Stepwise substitution of a nanobody against a LysR-type helix-turn-helix domain

The target was the HTH lysR-type domain-containing protein from Bacilli, shown here as a sequence that may be one domain of the full protein: MSLSKLEYFVSVAELSSFTQAAKRHYISQTAISQQIASLEKELSIKLFDRTVNPIKLTEAGAVFYKDVQAMLSQYQNAIKKRSISIKIKIAS

The starting binder was a nanobody, a single antibody domain of 119 residues: EVQLLESGGGLVQPGGSLRLSCAASGRGFSDYVMAWFRQAPGKERELVSEITRIGIAYYADSVKGRFTISRDNSKNTLYLQMNSLKPEDTAVYYCNAKLVTYGGNKDYWGQGTLVTVSS

A model of the two together, with the target as the first chain:
Amino acid sequence: MSLSKLEYFVSVAELSSFTQAAKRHYISQTAISQQIASLEKELSIKLFDRTVNPIKLTEAGAVFYKDVQAMLSQYQNAIKKRSISIKIKIAS
Amino acid sequence: EVQLLESGGGLVQPGGSLRLSCAASGRGFSDYVMAWFRQAPGKERELVSEITRIGIAYYADSVKGRFTISRDNSKNTLYLQMNSLKPEDTAVYYCNAKLVTYGGNKDYWGQGTLVTVSS
């Protein structure tokens, strides 16, 4: 599982479109669809209901979306804070 | 649900700058993915920029490097800083709030604010 797959998942969920998410990430629609299918296989769950247009998150997909947003937020904070957090920890 | 009110539009010369604001009222501003869309006369509404709940920003290629989206969750306000404006940026700009849910995404729209870039 890679950060790229999680970012693709978030974009597909938010845009309700594999095509628009692919455009956002400068990859083909086929590539993003395969990356999402790979993620679903790794998790053994369906994240999207593809039987409707526009596509929708499944119930499990909506739960995972919230968890991924929290993970990505913590990852961003960790990258931003690594030098600052070290300085604050040393000063206390 | 949320109500959205845009402001900051106006007439500006090419190369100029404007800052759009979108004030949100109602609950749960921090739960929304926020965006700016625009619609020029005779054209379809297009996504200009989007900012996620956690502050990750995306831009249409036509505005990259010139426009900056930001949000202030403490003030329930979305912003768009528009620099180096061109005549092709002339459009009505709409604030959009999107709730990503199991049952499908719900979109809320403002009434729009007009931006005219003309010499």
């Amino acid at each position: 599982m890679s950060l790229s797959k999680l970012e693709y998942f978030v974009s597909v969920a938010e845009l309700s479109s594999f095509t628009q998410a692919a455009k956002r990430h400068y990859i083909s629609q086929t590539a993003i669809s395969q990356q999402i299918a790979s993620l679903e296989k790794e998790l053994s769950i369906k994240l999207f209901d593809r039987t409707v247009n526009p596509i929708k998150l499944t119930e499990a997909g909506a739960v995972f979306y919230k968890d991924v947003q929290a993970m990505l937020s913590q990852y961003q904070n960790a990258i931003k804070k690594r030098s600052i957090s070290i300085k604050i920890k040393i000063a206390s | 649900e949320v109500q959205l009110l845009e402001s900051g539009g106006g007439l500006v010369q090419p190369g100029g700058s404007l800052r759009l604001s979108c004030a949100a009222s109602g609950r749960g501003f921090s739960d929304y993915v926020m965006a700016w869309f625009r619609q020029a006369p005779g054209k379809e509404r297009e996504l200009v920029s989007e900012i996620t709940r956690i502050g990750i920003a995306y831009y249409a290629d036509s505005v990259k490097g010139r426009f900056t989206i930001s949000r202030d969750n403490s003030k329930n306000t979305l912003y768009l800083q528009m620099n180096s404006l061109k005549p092709e940026d002339t459009a009505v700009y709409y604030c959009n709030a999107k709730l990503v849910t199991y049952g499908g995404n719900k979109d809320y729209w403002g009434q729009g604010t007009l931006v005219t870039v003309s010499s």

Residues were numbered sequentially along each chain as shown. LysR-type proteins are transcription regulators that typically use this kind of domain to bind DNA. In the starting model, the nanobody's three variable loops (CDR1 to CDR3) covered a largely helical surface. From CDR1, Val33 packed on target Glu14. From CDR2, Glu50 formed a salt bridge with target Arg24 but lay near the like-charged Glu14, Ile54 packed on target Leu72 and Ser73, and Tyr58 packed on Arg24. From CDR3, Lys98 hydrogen-bonded to the backbone of Glu14, Val100 packed on Glu14 and Tyr65, Tyr102 packed on Thr58 and Glu59, and Asn105 hydrogen-bonded to Ser16 and to the backbone of Ala13 and Glu14. Two framework residues, Asp61 and Lys64, hydrogen-bonded to target Tyr26.

The structures and the verdicts on binding were both computed, the verdicts resting on how a structure prediction model rated each interface; nothing was measured. Each step was compared with the best design up to that point, called the baseline.

1. Step 1 combined two substitutions, Ile54Thr in CDR2 and Val100Phe in CDR3. Applied to this binder, the pair was predicted to be strongly detrimental to binding the target, and the baseline stayed as it was. Ile54 had packed on target Leu72 and Ser73, and Val100 on Glu14 and Tyr65. The variant could not be placed reliably on the target, so its new contacts are unknown. Threonine is more polar than isoleucine and phenylalanine much larger than valine; either change may have done the harm, and the step does not separate them.

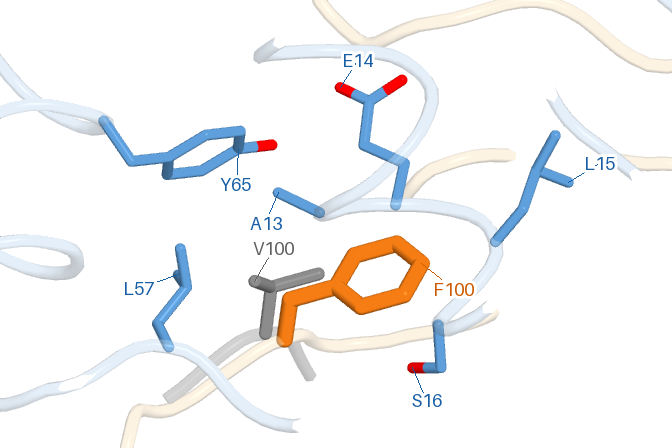
Close-up of Val100Phe near target residues Ala13, Glu14 and Tyr65, with the old side chain in gray, the new one in orange and the target in blue. Here and below, any dashes link polar atoms that lie close in one sampled model; a bond that most other predictions lack is treated as absent in the text.

2. Step 2 made two substitutions in CDR2, Ile54Leu and Tyr58Leu. The interaction between the target and this double variant was predicted to suffer badly, so neither change was kept. In the baseline, Ile54 lay against target Leu72 and Ser73, while Tyr58 packed on Arg24. No dependable model of the new interface emerged. Ile54Leu exchanged one greasy side chain for another of equal size, whereas Tyr58Leu removed both an aromatic ring and a hydroxyl. The second looks the more disruptive, but that is an inference the pair cannot prove.

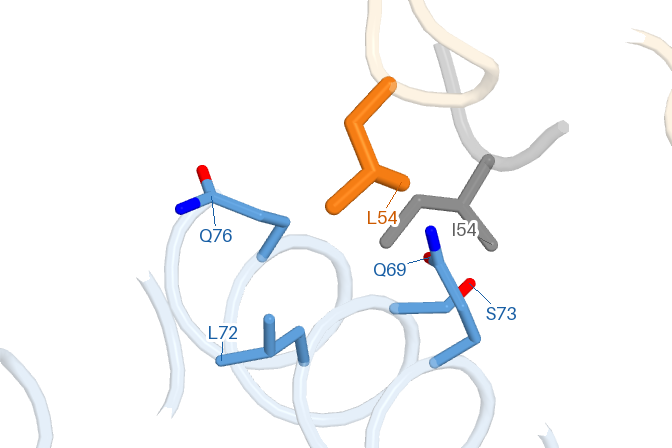
Close-up of Ile54Leu beside target residues Gln69, Leu72, Ser73 and Gln76.

3. Step 3 made a single substitution in CDR2, Tyr58Glu. The binder with Tyr58Glu was predicted to be a far weaker hit than the baseline, which was retained. Tyr58 had packed on the side chain of target Arg24. Glutamate carries the charge opposite to arginine's, so a salt bridge was conceivable on paper, but the model gave no trustworthy placement in which to look for one. The likely inference is that opposite charge did not make up for the lost tyrosine.

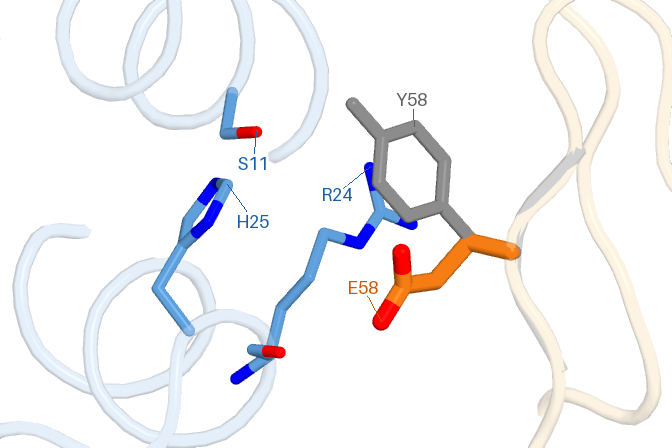
Close-up of Tyr58Glu, laid onto the earlier design's pose, near target residues Ser11, Arg24 and His25.

4. Step 4 turned to CDR3 with Lys98Asn. Applied to this binder, the substitution was predicted to be severely detrimental to binding the target, and lysine remained at position 98. The long side chain of Lys98 had hydrogen-bonded to the backbone of target Glu14. Asparagine can also form hydrogen bonds, but it is considerably shorter and may not have reached the same partner. This remains an inference, because the variant's position on the target was too uncertain to read.

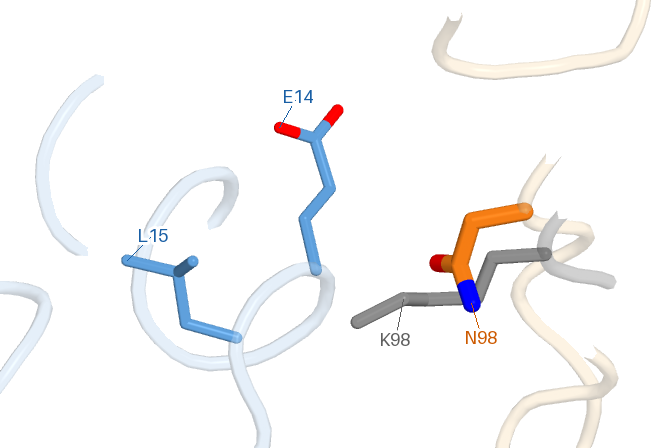
Close-up of Lys98Asn near target residues Glu14 and Leu15.

5. Step 5 placed two neighbouring substitutions in CDR3, Tyr102Arg and Gly103Glu. The interaction between the target and this variant was predicted to suffer, plainly though less drastically than in the previous step, and the baseline was unchanged. Tyr102 had packed on target Thr58 and Glu59, while Gly103 made only slight contact with Lys56. Each new charge was opposite to that of a nearby target residue, yet the model settled on no clear arrangement. Loss of the aromatic packing by Tyr102 may have contributed, but the two effects cannot be told apart.

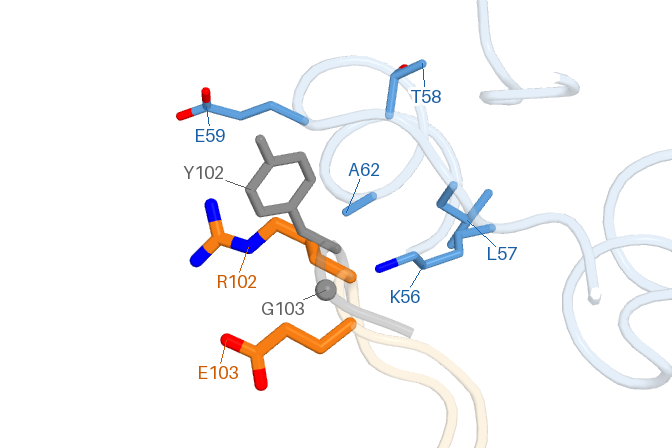
Close-up of Tyr102Arg and Gly103Glu near target residues Lys56, Thr58 and Glu59.

6. Step 6 replaced an acidic residue in CDR2 through Glu50Asn. The binder with Glu50Asn was predicted to be a weaker hit than the baseline, and the glutamate was retained. Glu50 had formed a salt bridge with target Arg24, at the price of sitting near the like-charged Glu14. Asn50 removed that clash of charge but made only slight contact with Arg24. Elsewhere, Ile54 gained packing on Gln69, while Lys98 lost its hydrogen bond to the backbone of Glu14. The missing salt bridge offers a reasonable explanation, since asparagine is neutral.

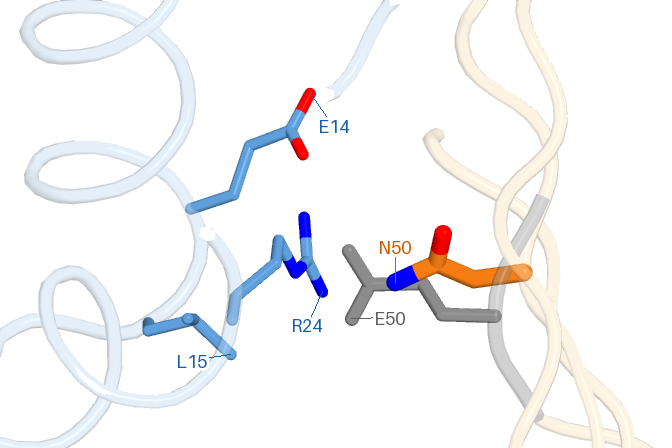
Close-up of Glu50Asn near target residues Glu14, Leu15 and Arg24.

7. Step 7 made one substitution in CDR3, Val100Met. Applied to this binder, it was predicted to be highly detrimental to binding the target, and valine was kept. Val100 had packed on target Glu14 and Tyr65. Methionine is also hydrophobic, so greasiness alone does not account for the result. It is, however, longer than valine, and the extra bulk may have been poorly accommodated. With no confident model of the variant, that explanation could not be checked.

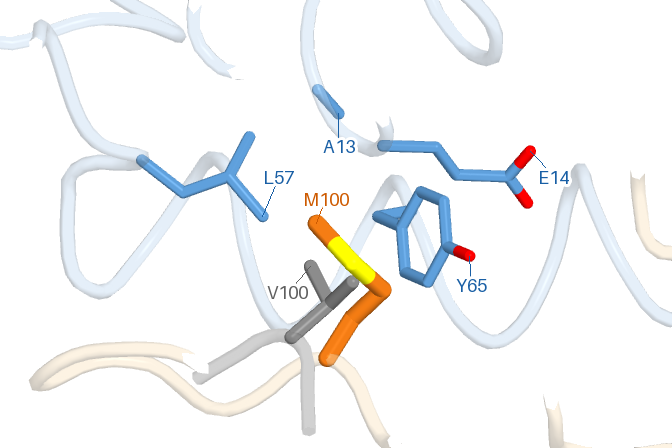
Close-up of Val100Met near target residues Ala13, Glu14, Leu57 and Tyr65.

8. Step 8 introduced two arginines, Tyr58Arg in CDR2 and Lys98Arg in CDR3. The interaction between the target and the double variant was predicted to suffer heavily, and the baseline was left alone. Tyr58 had packed on target Arg24, and Lys98 had hydrogen-bonded to the backbone of Glu14. Arg58 would have brought like charge towards Arg24, a plausible source of trouble, whereas Lys98Arg preserved the positive charge. The new interface was not resolved, and the share of each substitution remains open.

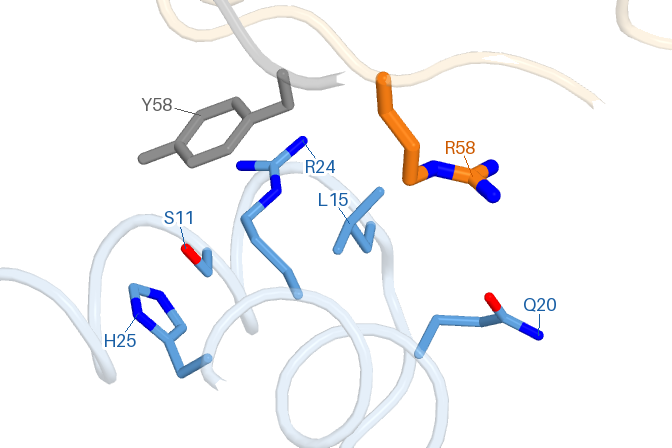
Close-up of Tyr58Arg near target residues Arg24 and His25, with Ser11, Leu15 and Gln20 also drawn.

9. Step 9 made the small substitution Tyr58Phe in CDR2, which removes only a hydroxyl. The binder with Tyr58Phe was predicted to be a much weaker hit than the baseline, so the tyrosine stayed. Its ring had packed on target Arg24, and phenylalanine keeps a ring of the same kind. The result therefore suggests that the polar hydroxyl mattered, although no hydrogen bond from it had been seen in the baseline. The variant again lacked a reliable placement, leaving the cause unsettled.

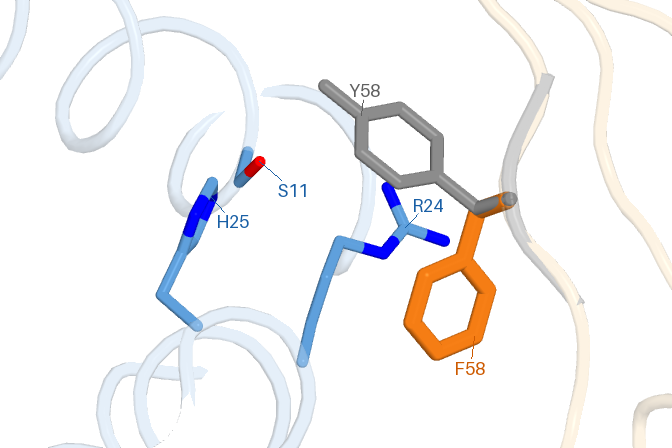
Close-up of Tyr58Phe, laid onto the earlier design's pose, near target residues Ser11, Arg24 and His25.

10. Step 10 made the conservative substitution Thr52Ser in CDR2. Applied to this binder, it was predicted to be essentially neutral for binding the target, and the baseline was not replaced. Thr52 had only grazed target Glu14, and Ser52 made no steady contact with the target at all. Both residues are small and carry a hydroxyl, so a slight difference is unsurprising where so little contact was at stake.

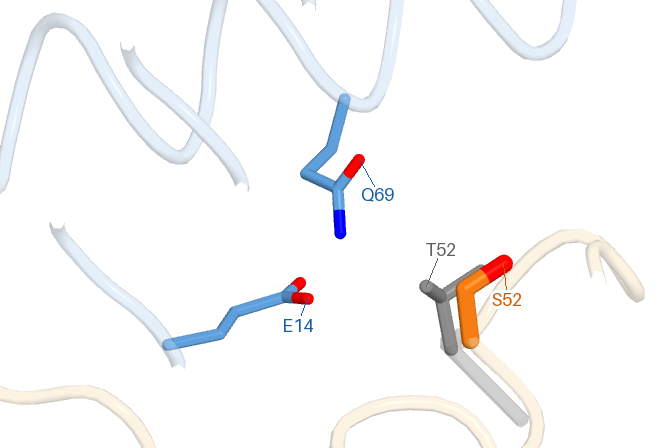
Close-up of Thr52Ser near target residues Glu14 and Gln69.

11. Step 11 made one substitution in CDR3, Thr101Gln. The interaction between the target and this variant was predicted to benefit greatly, and Gln101 was carried forward into a new baseline. The contacts do not explain the gain. Thr101 had touched target Leu57 and Ala62 only lightly, and Gln101 did the same. Meanwhile, Lys98 lost its hydrogen bond to the backbone of Glu14, though it still packed on that residue. An effect on the loop itself is possible, but nothing in the model establishes it.

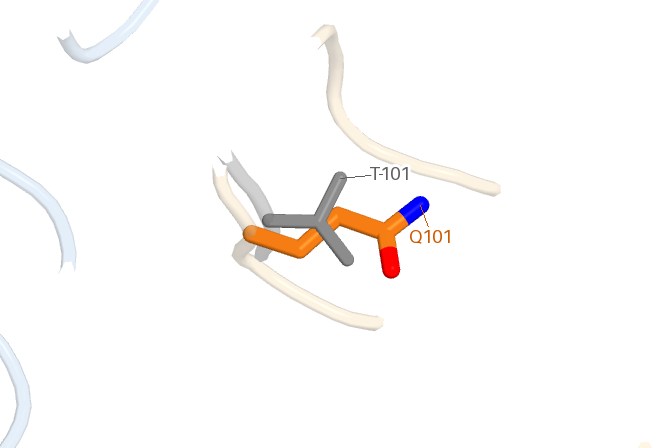
Close-up of Thr101Gln, with no target residue close enough to be drawn.

12. Step 12 combined Ile56Lys in CDR2 with Lys98His in CDR3. The binder with both substitutions was predicted to be a stronger hit than the baseline, and both were carried forward. Ile56 had barely met target Gln76, whereas Lys56 formed a salt bridge with Glu7. Lys98 had packed on Glu14, and His98 hydrogen-bonded to that residue's backbone. Arg53 also gained packing on Gln69, while Lys64 lost its hydrogen bond to Tyr26 and Gly103 a backbone hydrogen bond to Lys56 of the target. The new charge pair is a likely contributor, but credit cannot be divided between the two substitutions.

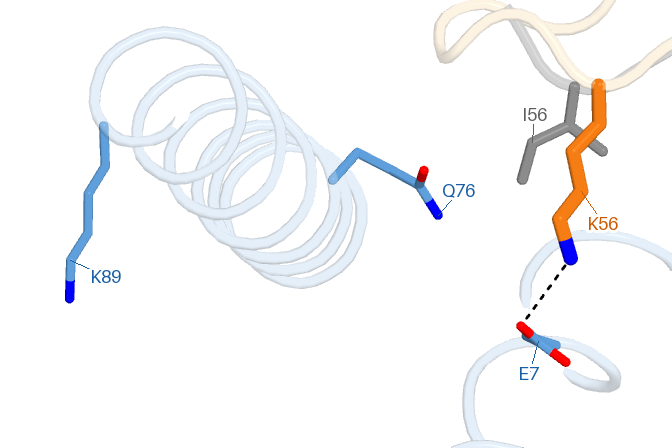
Close-up of Ile56Lys near target residues Glu7, Gln76 and Lys89.

13. Step 13 made one substitution in CDR2, Ile54Arg. Applied to this binder, it was predicted to be clearly beneficial for binding the target, and Arg54 joined the baseline. Ile54 had packed on target Leu72 and Ser73. Arg54 kept that packing and added a salt bridge with Glu7, a hydrogen bond to Gln69 and a backbone hydrogen bond to Gln76. Glu50 was also no longer close to the like-charged Glu14. The probable reason is that a long, positively charged side chain could meet the acidic Glu7 without giving up the existing packing.

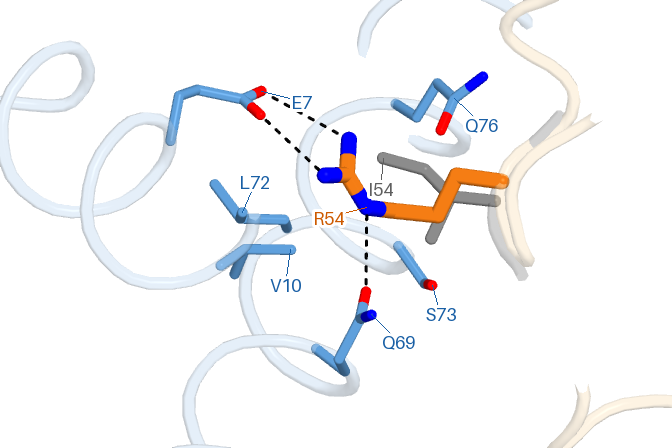
Close-up of Ile54Arg near target residues Glu7, Gln69, Leu72, Ser73 and Gln76.

14. Step 14 combined Tyr58Asp in CDR2 with Gln101Met in CDR3. The interaction between the target and this variant was predicted to suffer severely, and the baseline of step 13 stood. Tyr58 had packed on target Arg24, but Asp58 made no steady contact with the target, despite its opposite charge. Position 101 touched Leu57 lightly both before and after. The lost tyrosine packing is the more visible change, though a contribution from Met101 cannot be excluded.

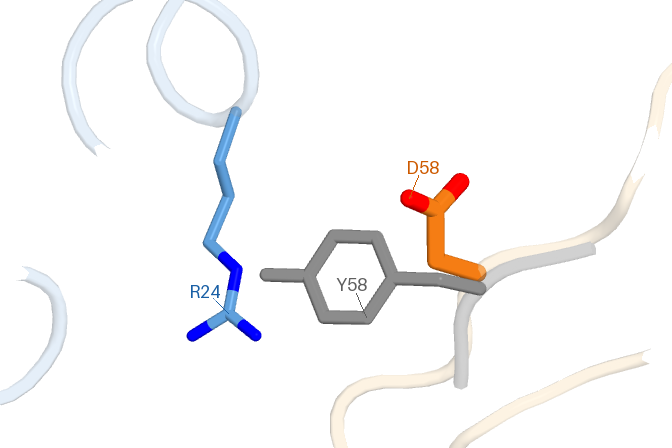
Close-up of Tyr58Asp near target residue Arg24.

15. Step 15 paired Tyr58Phe in CDR2 with Val100Phe in CDR3. The binder with both substitutions was predicted to be a far weaker hit than the baseline, and neither was adopted. Tyr58 had packed on target Arg24, and Val100 on Ala13, Glu14 and Tyr65. The variant's pose was too uncertain to interpret. Tyr58Phe alone had already been predicted to be very harmful in the earlier background, so it may have contributed here; the added bulk of Phe100 may have too, but its share was not isolated.

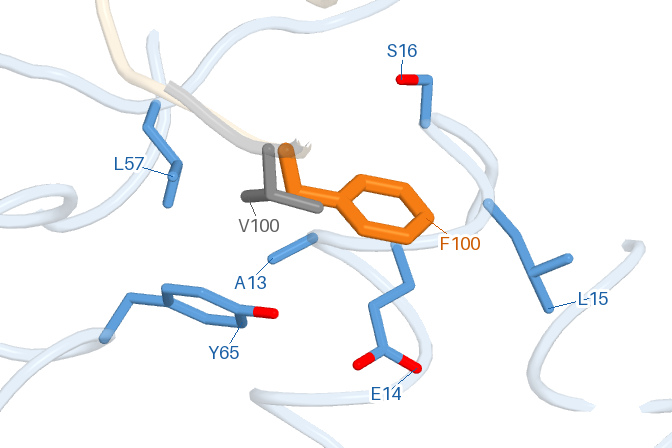
Close-up of Val100Phe, laid onto the earlier design's pose, near target residues Ala13, Glu14 and Tyr65.

16. Step 16 combined Val33Asn in CDR1 with Asn105Ile in CDR3. Applied to this binder, the pair was predicted to be profoundly detrimental to binding the target, and the baseline held. Val33 had packed on target Glu14, and Asn33 hydrogen-bonded to it instead. Asn105 had hydrogen-bonded to Ser16 and to the backbone of Ala13, but Ile105 only brushed these residues and Glu14. Gly103 gained a backbone hydrogen bond to target Lys56. Isoleucine's side chain cannot form hydrogen bonds, which may explain much of the loss, although Val33Asn was not tested separately.

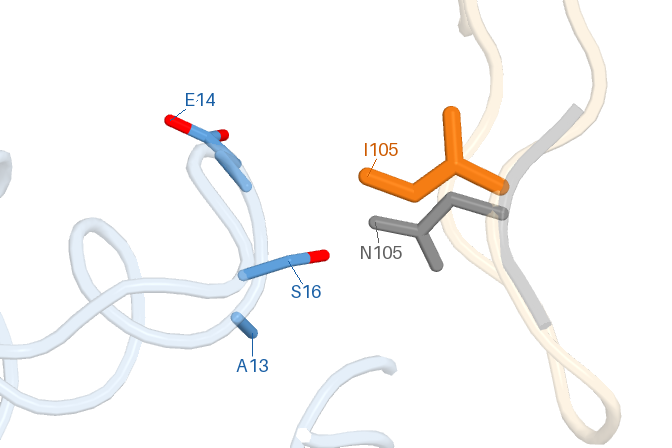
Close-up of Asn105Ile near target residues Ala13, Glu14 and Ser16.

17. Step 17 made one substitution in CDR2, Arg54Tyr. The interaction between the target and this variant was predicted to suffer, to a plain rather than a drastic degree, and arginine was retained. Arg54 had bridged target Glu7, hydrogen-bonded to Gln69 and, through its backbone, to Gln76, and packed on Leu72 and Ser73. Tyr54 kept only the packing. Lys56 gained a salt bridge with Glu7 and Tyr58 packed on His25, but Glu50 again lay close to Glu14. Tyrosine's lack of positive charge is the likely weakness.

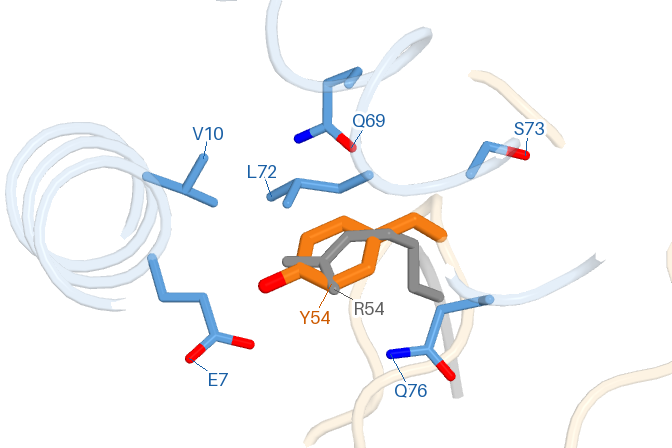
Close-up of Arg54Tyr near target residues Glu7, Gln69, Leu72, Ser73 and Gln76.

18. Step 18 made one substitution in CDR3, Val100Ile. The binder with Val100Ile was predicted to be a far weaker hit than the baseline, and valine was kept. Val100 had packed on target Ala13, Glu14 and Tyr65; Ile100 still packed on Glu14 and Tyr65 but not on Ala13. Asn105 also lost its hydrogen bonds to Ser16 and to the backbone of Ala13. Isoleucine is only slightly larger than valine, so the inference is that space here was tight.

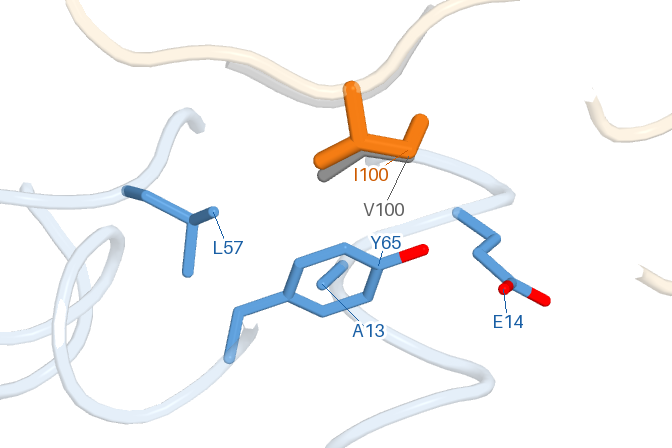
Close-up of Val100Ile near target residues Ala13, Glu14, Leu57 and Tyr65.

The best design overall was the baseline reached at step 13, carrying Ile54Arg, Ile56Lys, Lys98His and Thr101Gln. It was predicted to be a far stronger hit than the starting binder, with a confidently modelled interface: EVQLLESGGGLVQPGGSLRLSCAASGRGFSDYVMAWFRQAPGKERELVSEITRRGKAYYADSVKGRFTISRDNSKNTLYLQMNSLKPEDTAVYYCNAHLVQYGGNKDYWGQGTLVTVSS

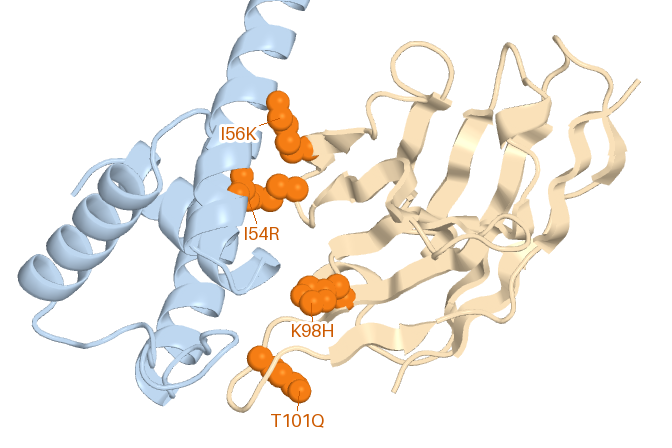
The whole final complex, with the target in pale blue, the binder in pale orange and the side chains that differ from the start as orange spheres.

Taken together, the predictions favored a binder that met this target with a few well-matched side chains. At position 54, they favored a long, positive residue that could pair with target Glu7 while packing on Leu72 and Ser73; tyrosine kept the packing but was predicted to be weaker. At position 58, they favored tyrosine against Arg24: phenylalanine and glutamate each fared far worse alone, and leucine, arginine and aspartate did so in company. At position 50, an acid suited Arg24 better than neutral asparagine. Position 100 called for compact valine, since methionine and isoleucine were each predicted to be much worse and phenylalanine appeared only in losing pairs.

Other lessons carry more doubt. Histidine at 98 and lysine at 56 arrived together, so their separate value is unknown, though asparagine at 98 was predicted to be very harmful alone. Glutamine at 101 was strongly favored without a visible reason. Retaining Tyr102 and the polar Asn105 seems prudent, but each was changed only alongside another residue. What the predictions advise against is added bulk at position 100, loss of the tyrosine at 58, and loss of charge where the binder meets Glu7 or Arg24.